# Substitutions in a nanobody directed at a bacterial histidine kinase

The target was a multi-sensor hybrid histidine kinase from Pseudomonadota, possibly a single domain of the full protein. The site lay on its helices, where nonpolar side chains sat among charged and polar ones.

Target sequence: MSDADLNLLPLIDDEVIVELRDVMEDGFAELINIFLQDLPVQIEQLQGAIAQGNADDLYRVAHKLKSGCGSIGAPRLTELVRRLEQAGRQKTLEGAVELLRQAETVAGETVAGLQAQLN

Starting nanobody (VHH): QVQLQESGGGLVQAGGSLRLSCAASGTLSSNYSMGWYRQAPGKERELVAGINKFGITKYADSVKGRFTISRDNAKNTVYLQMNSLKPEDTAVYYCAVDENVFLDDAPLWDYWGQGTQVTVSS

Structure prediction before any mutation:
Amino acid sequence: MSDADLNLLPLIDDEVIVELRDVMEDGFAELINIFLQDLPVQIEQLQGAIAQGNADDLYRVAHKLKSGCGSIGAPRLTELVRRLEQAGRQKTLEGAVELLRQAETVAGETVAGLQAQLN
Amino acid sequence: QVQLQESGGGLVQAGGSLRLSCAASGTLSSNYSMGWYRQAPGKERELVAGINKFGITKYADSVKGRFTISRDNAKNTVYLQMNSLKPEDTAVYYCAVDENVFLDDAPLWDYWGQGTQVTVSS
């Protein structure tokens, strides 16, 4: 997928949010806050894995982050993290620094969108 | 480190029931998922059931309606109630923990128990 295809993905998938609220009820806010608390730690772990050339850690951290992004309805961030996961699985870390930079930018926008859901 | 201790396995006749327990101890955050896997002789290990912190569950198709997963968060313990047991349920059952509150389709389980044997005779 190209960078242009990435921009076609919404930051927040409203249908997933509606379903998540219905399923989680009173637990919705706690789940969103867990994601928001974990996100900066997971990004630091991705940075460290790339800096150390540790493809397995890149894969494992990206896999866990991808599941969270998908579960809370953040498809644009999901796609970027999926690409990082793939880089780790294929042991091809060339370009992973740029993927992470893009993911950090989209993560900031996604955080703002998720925080709006808590209000 | 996290340690997982399974119990409740044994021998049971077809149609019978067993309840497995798995207690987690050690350094474990409050934000984790637990699950049960099984491995029959000559077969690959397969997911039986998983449950997240909030009680959201997943089941393998082969056990739906017969098995129920539950957890006691205060005890860091997961249970598997196995009803209407069949000889094909015979396997070693493993407890697993994933330090990820988001229970996905293909979790990367961080910790595994040693397993408990379940044998279902005809």
């Amino acid at each position: 997928m190209s960078d242009a295809d990435l921009n076609l993905l919404p930051l927040i998938d409203d249908e997933v949010i509606v379903e998540l609220r219905d399923v989680m009820e009173d637990g919705f806010a706690e789940l969103i806050n867990i994601f928001l608390q974990d996100l900066p730690v997971q990004i630091e772990q991705l940075q460290g894995a790339i800096a150390q050339g540790n493809a397995d850690d890149l894969y494992r951290v990206a896999h866990k982050l991808k599941s969270g992004c998908g579960s809370i309805g953040a498809p644009r961030l999901t796609e970027l993290v999926r690409r990082l996961e793939q880089a780790g699985r294929q042991k091809t870390l060339e370009g992973a620094v740029e993927l992470l930079r893009q993911a950090e930018t989209v993560a900031g926008e996604t955080v703002a969108g998720l925080q709006a859901q808590l209000n | 480190q996290v340690q997982l201790q399974e119990s409740g396995g044994g021998l049971v006749q077809a149609g019978g029931s067993l309840r497995l327990s798995c207690a987690a101890s050690g350094t474990l955050s409050s934000n984790y998922s637990m699950g049960w896997y099984r491995q029959a002789p000559g077969k690959e290990r397969e997911l039986v059931a998983g449950i997240n912190k909030f009680g959201i569950t997943k089941y393998a198709d082969s056990v739906k309606g017969r098995f129920t997963i539950s957890r006691d968060n205060a005890k860091n313990t997961v249970y598997l109630q196995m009803n209407s047991l069949k000889p094909e349920d015979t396997a070693v059952y493993y407890c697993a923990v994933d330090e990820n509150v988001f229970l996905d389709d293909a979790p990367l389980w961080d910790y595994w128990g040693q397993g408990t044997q379940v044998t279902v005779s005809s």

None of these nanobodies was made or assayed, so every structure and binding effect is a prediction. Numbering runs sequentially along each chain and follows no antibody scheme. Every substitution was in the nanobody, and each mutant was compared with the parent, the best design up to that point.

## 1. Phe54→Tyr

Phe54, in CDR2, rested against target Met24, Glu30, Leu31 and Ile34. Phe54→Tyr was predicted to be a strongly affinity-reducing change, and the parent was kept. No reliable complex emerged. The added hydroxyl may have been hard to accommodate in this largely nonpolar patch.

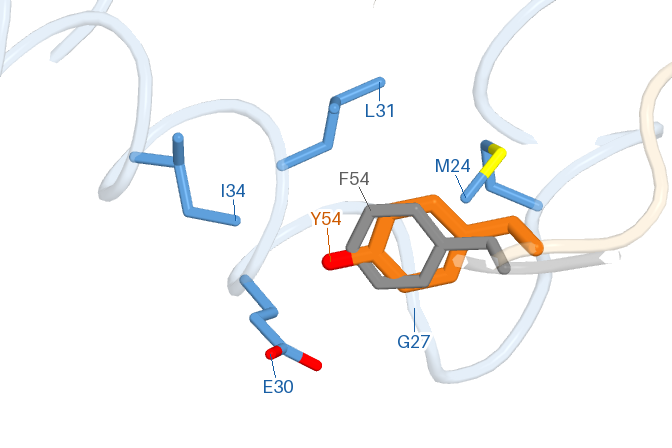
Phe54→Tyr with target Met24, Glu30, Leu31 and Ile34, the old side chain in gray, the new in orange and target residues in blue. These views use one predicted model apiece and draw its polar contacts as dashes; the text counts only contacts that most of the models share.

## 2. Phe54→Arg + Ala106→Ser

Phe54 occupied that same patch, while the backbone of Ala106, in CDR3, hydrogen-bonded to target His63. When both substitutions were introduced, the modelled complex was far weaker, and neither was retained. The nanobody could not be placed with confidence. A charge among nonpolar residues was a plausible cause, although arginine was not tested alone.

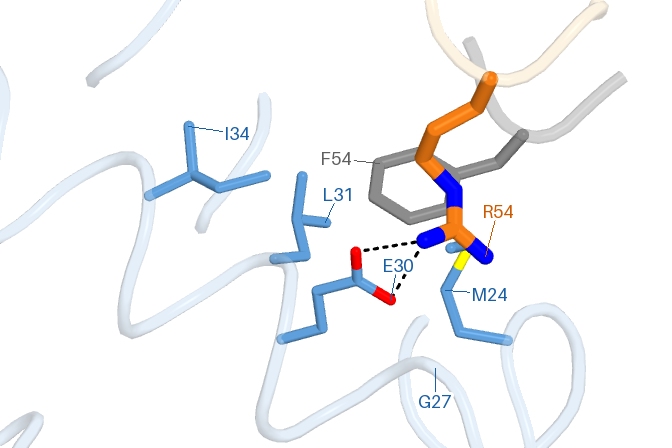
Phe54→Arg with target Met24, Glu30, Leu31 and Ile34.

## 3. Val101→Met + Asp110→Met

In CDR3, Val101 touched target Leu31, and Asp110 formed salt bridges with target Arg60 and Lys64. Once the methionines were introduced, the predicted interaction weakened sharply, so the parent stood. The binding geometry was unresolved. Lost charge pairing, crowding at position 101 or both could have been responsible.

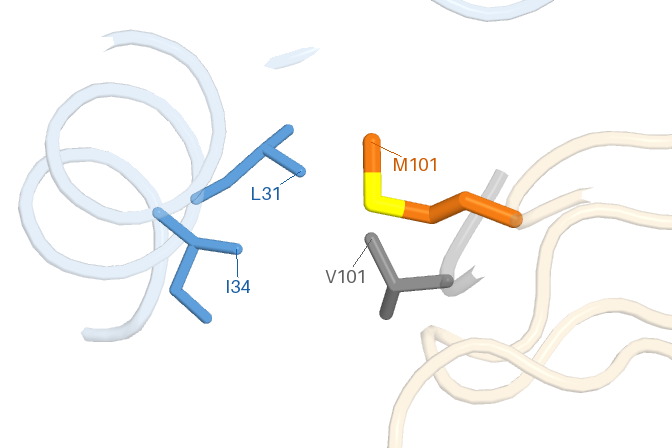
Val101→Met with target Leu31 and Ile34.

## 4. Leu108→Ala + Asp110→Gln

Leu108, in CDR3, lay against target Tyr59, Arg60 and His63, near the salt bridges of nanobody Asp110. With alanine and glutamine in place, predicted binding stayed about level, and the parent was kept.

Neither new residue held a steady contact. Elsewhere, nanobody Val101 moved from target Leu31 to Ile34, while nanobody Asp104 and Asp105 gained contacts with target His63, and contacts with target Ser67 were lost. This rearrangement may have offset the missing interactions.

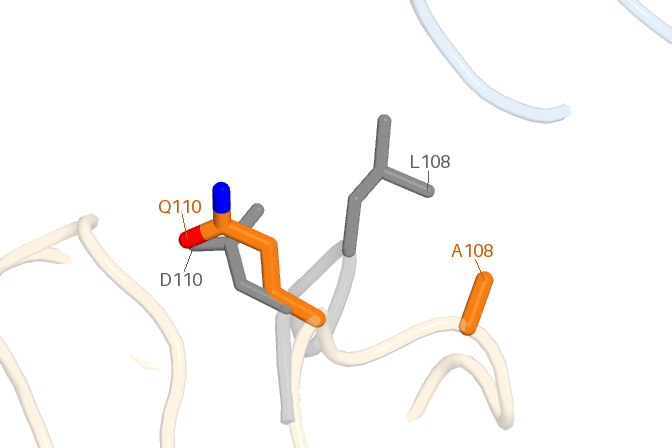
Leu108→Ala + Asp110→Gln, with the old nanobody laid onto the new pose and no target residue close enough to draw.

## 5. Leu108→Thr

Leu108 still met target Tyr59, Arg60 and His63. Leu108→Thr was computed to be tighter than the parent, and this mutant became the new parent.

Thr108 touched only target Tyr59. Nanobody Ala106 exchanged its hydrogen bond to target His63 for a packing contact, and nanobody Asn100 lost its hydrogen bond to target Ser67. A compact, partly polar side chain may have suited this fairly polar surface, but the contacts did not explain the gain.

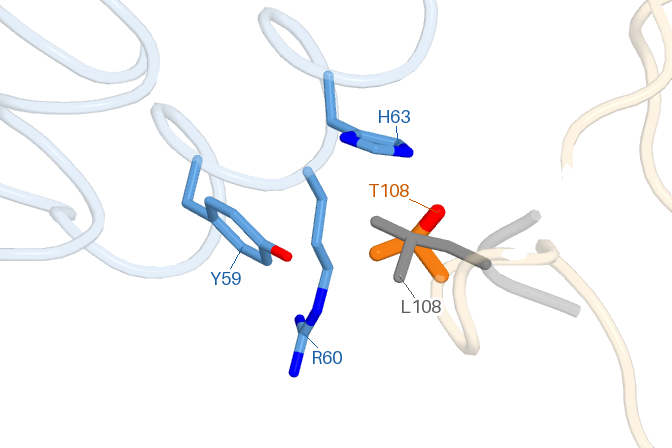
Leu108→Thr with target Tyr59, Arg60 and His63.

## 6. Phe102→Leu

Phe102, in CDR3, sat among target Leu31, Phe35, Gly68, Ser71 and Ile72. Incorporating Phe102→Leu was predicted to reduce affinity greatly, so phenylalanine stayed. No dependable bound structure was obtained. Target Gly68, lacking a side chain, probably left a hollow that a broad aromatic ring filled better than leucine.

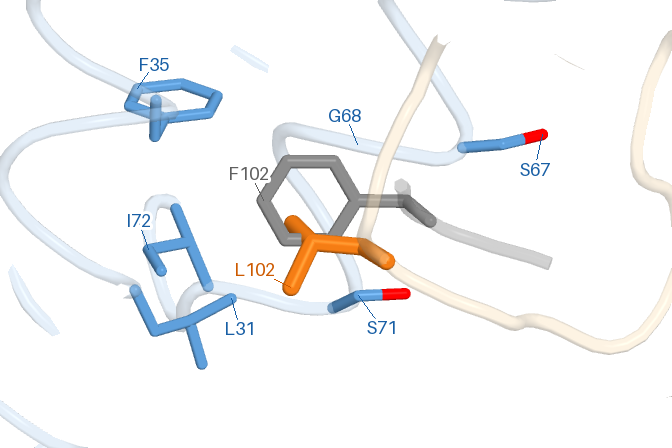
Phe102→Leu with target Leu31, Phe35, Gly68, Ser71 and Ile72.

## 7. Asp104→Asn

In the parent, Asp104 of CDR3 leaned on target Ser67. Asp104→Asn was predicted to be roughly affinity-neutral and was not adopted. Asn104 touched target His63 instead. Because the two side chains are similar in size, the result suggested that the negative charge contributed little.

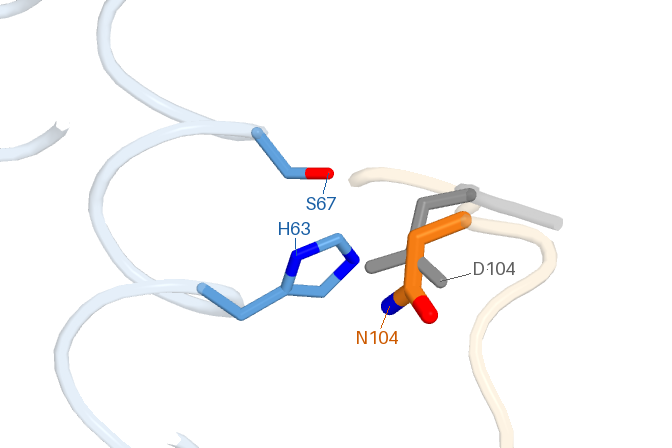
Asp104→Asn with target His63 and Ser67.

## 8. Tyr32→Asn + Asp104→Ser

Tyr32, in CDR1, had no lasting contact with the target, while Asp104 touched target Ser67. When the pair was introduced, the modelled complex was tighter, and both were carried forward.

Ser104 hydrogen-bonded to target His63, and Asn32 remained unengaged. A short hydroxyl side chain may have fitted well beside the histidine ring, although an indirect effect of Asn32 could not be excluded.

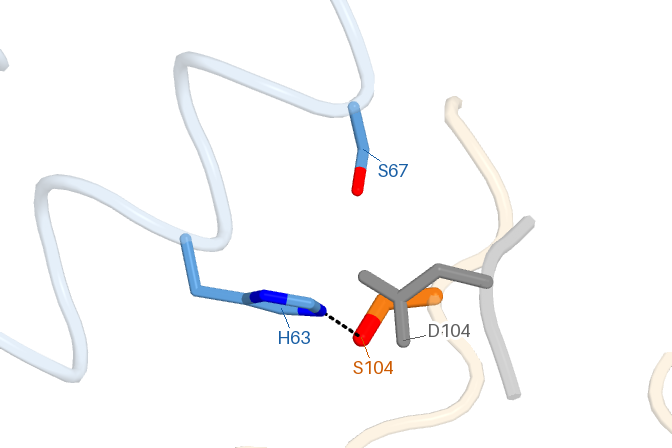
Asp104→Ser with target His63 and Ser67.

## 9. Ile56→Phe + Ala106→Pro

Ile56, in CDR2, grazed target Val23, and Ala106 rested on target His63. Once these substitutions were introduced, the predicted interaction weakened, and the parent stood.

Phe56 met target Val23 and Met24, Pro106 added a backbone hydrogen bond to target His63, and nanobody Thr108 also reached that histidine. However, nanobody Ser104 lost its hydrogen bond, and nanobody Val101 left target Ile34. Those losses, or strain from proline, may have outweighed the new contacts.

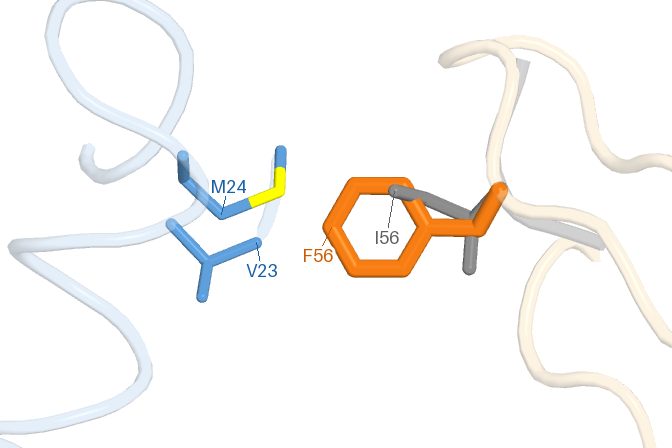
Ile56→Phe with target Val23 and Met24.

## 10. Phe54→Leu + Thr108→Phe

Phe54 covered target Met24, Glu30, Leu31 and Ile34, and Thr108 now touched target Tyr59 and Arg60. With both substitutions in place, predicted binding fell, and neither was kept.

Leu54 no longer reached target Met24 or Ile34, whereas Phe108 added target His63. Poorer coverage of the nonpolar patch was a likely cost, though bulk at position 108 may also have mattered.

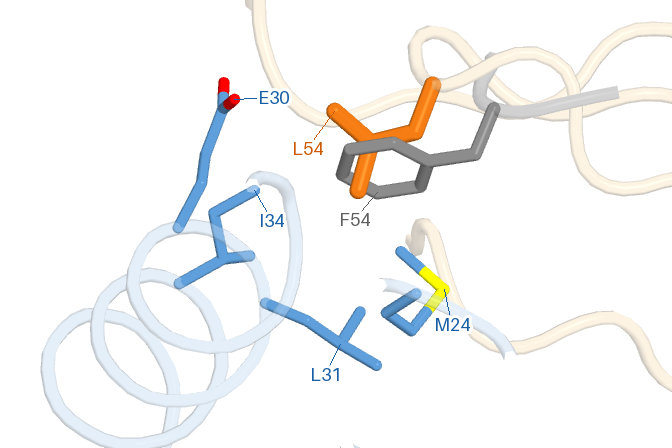
Phe54→Leu with target Met24, Glu30, Leu31 and Ile34.

## 11. Leu103→Asp + Thr108→Ser

Leu103, in CDR3, only brushed target Ser67, while Thr108 met target Tyr59 and Arg60. This mutant was computed to be far looser than the parent and was set aside. Its placement was too uncertain for contacts to explain the loss. Leucine may have supported the loop's shape, or threonine's methyl group may have aided packing.

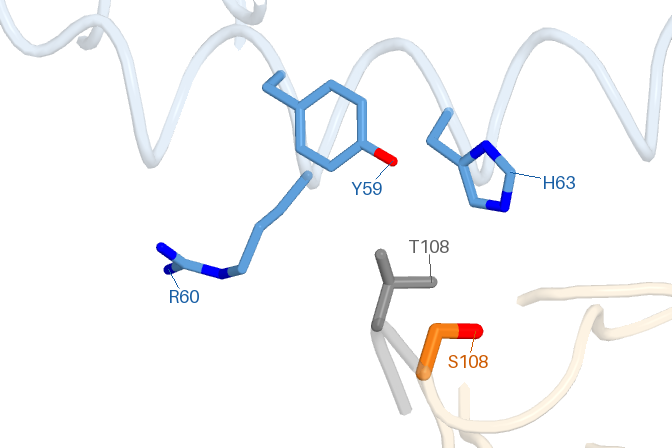
Thr108→Ser with target Tyr59, Arg60 and His63.

## 12. Phe102→Leu + Thr108→Asp

Phe102 nestled among target Leu31, Phe35, Ser67, Gly68, Ser71 and Ile72, and Thr108 adjoined target Tyr59 and Arg60. Incorporating the pair was predicted to reduce affinity severely, leaving the parent unchanged.

No trustworthy complex resulted. Phe102→Leu alone had behaved likewise in an earlier parent and probably sufficed here. Any attraction between Asp108 and target Arg60 did not compensate.

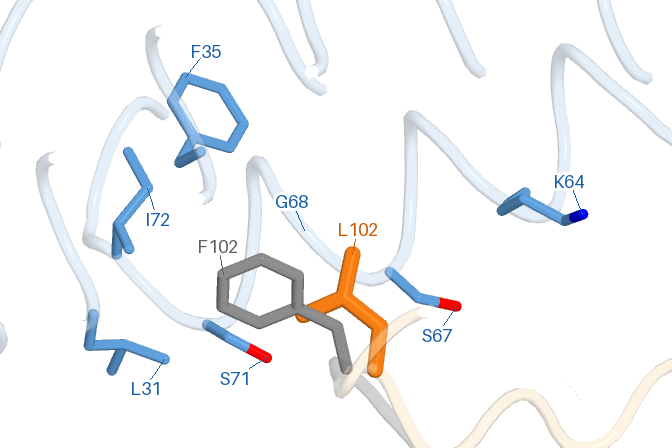
Phe102→Leu, with the mutant laid onto the earlier design's pose, among target Leu31, Phe35, Gly68, Ser71 and Ile72.

## 13. Phe54→Trp + Asn100→Asp

Phe54 contacted target Met24, Glu30, Leu31 and Ile34, while Asn100, in CDR3, lay against target Lys64. Together the substitutions were a strongly affinity-reducing change in the prediction and were discarded.

Trp54 kept the same partners, but Asp100 sat close to target Asp38. Repulsion between the carboxylates was a likely contributor, although the larger ring could also have carried a cost.

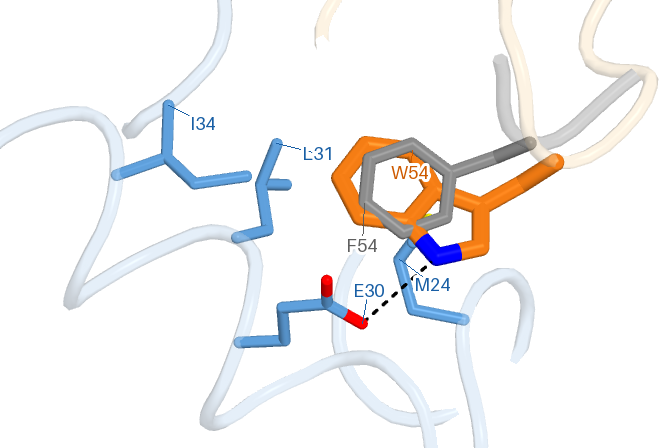
Phe54→Trp with target Met24, Glu30, Leu31 and Ile34.

## 14. Lys58→Ile

Lys58, in CDR2, made no persistent contact with the target. When Lys58→Ile was introduced, the modelled complex was about as tight as before, and the parent was retained. Isoleucine found no steady partner either, consistent with a position outside the interface.

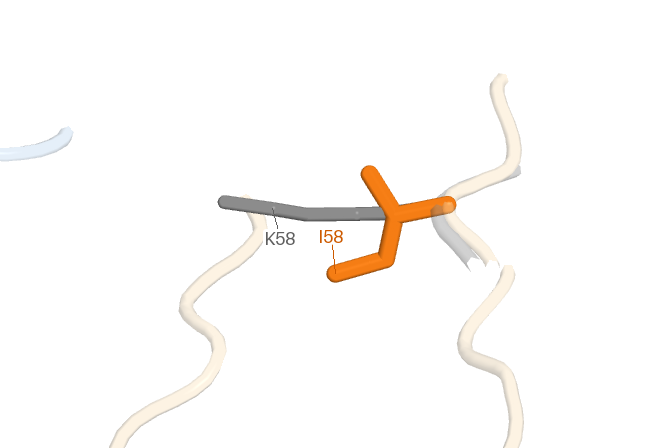
Lys58→Ile, with no target residue near enough to draw.

## 15. Asn100→Val + Ala106→Gly

Asn100 touched target Lys64, and Ala106 touched target His63. Once valine and glycine were introduced, the predicted interaction strengthened, and this mutant became the parent.

Val100 lightly contacted target Asp38 and Gln42, and the Gly106 backbone hydrogen-bonded to target His63. Nanobody Asp98 and Thr108 gained packing against target Lys64 and His63, respectively, while nanobody Ser104 lost its hydrogen bond. Glycine's flexibility may have let the loop settle, and valine brought no charge toward target Asp38, but their effects were not separated.

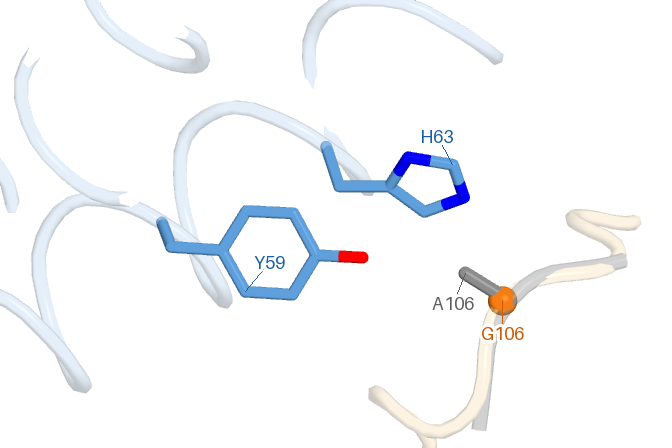
Ala106→Gly with target Tyr59 and His63.

## 16. Leu103→Arg + Asp105→Asn

In CDR3, Leu103 and Asp105 made only glancing contact with target Ser67 and His63, respectively. With both substitutions in place, predicted binding fell steeply, and the parent stood.

No credible bound arrangement was found. Both mutants that put a charge at position 103 fared badly, hinting at a structural role for leucine, although each carried a second substitution.

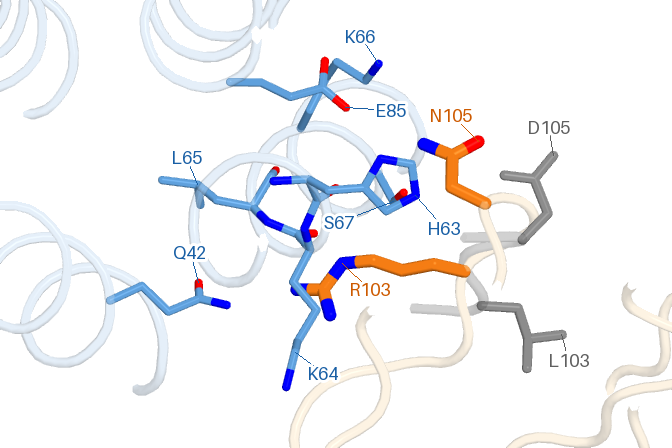
Leu103→Arg + Asp105→Asn, with the mutant laid onto the earlier design's pose, near target His63, Lys64, Lys66 and Ser67.

## What this target wanted from a binder

The best design was mutant 15, which carried Tyr32→Asn + Asn100→Val + Asp104→Ser + Ala106→Gly + Leu108→Thr. It was predicted to bind far better than the starting nanobody, with a confidently modelled interface.

Final sequence: QVQLQESGGGLVQAGGSLRLSCAASGTLSSNNSMGWYRQAPGKERELVAGINKFGITKYADSVKGRFTISRDNAKNTVYLQMNSLKPEDTAVYYCAVDEVVFLSDGPTWDYWGQGTQVTVSS

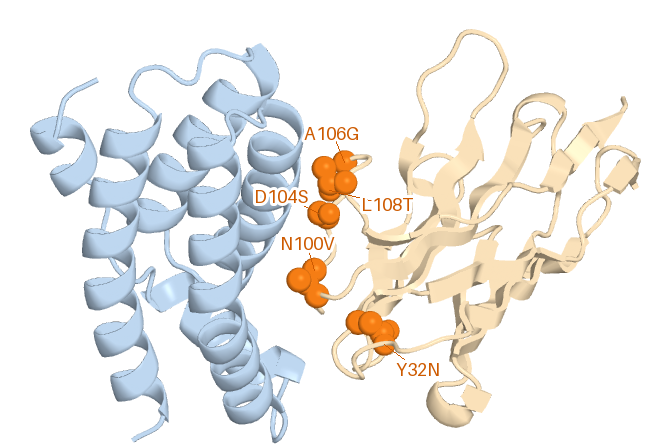
The whole final complex, with the target pale blue, the nanobody pale orange and the side chains that differ from the start as orange spheres.

The predictions favored phenylalanine at nanobody positions 54 and 102. The first covered target Met24, Glu30, Leu31 and Ile34, and the second sat among target Leu31, Phe35, Gly68, Ser71 and Ile72. Nanobody Asn31, Ile56 and Val101 extended this packing. Complementary charges flanked it, with nanobody Lys53 paired to target Glu30, and nanobody Asp98 and Asp110 to target Lys64, although Asp110 was dispensable in one double mutant.

Around target His63, the predictions favored small nanobody residues: serine at 104, glycine at 106 and threonine at 108. Only threonine's benefit was shown in isolation. They also favored an uncharged residue at nanobody position 100, near target Asp38.

The clearest substitutions to avoid were Phe54→Tyr and Phe102→Leu. With less certainty, because the evidence came from paired substitutions, the predictions also disfavored other replacements of Phe54, an acid at position 100 and a charge in place of Leu103.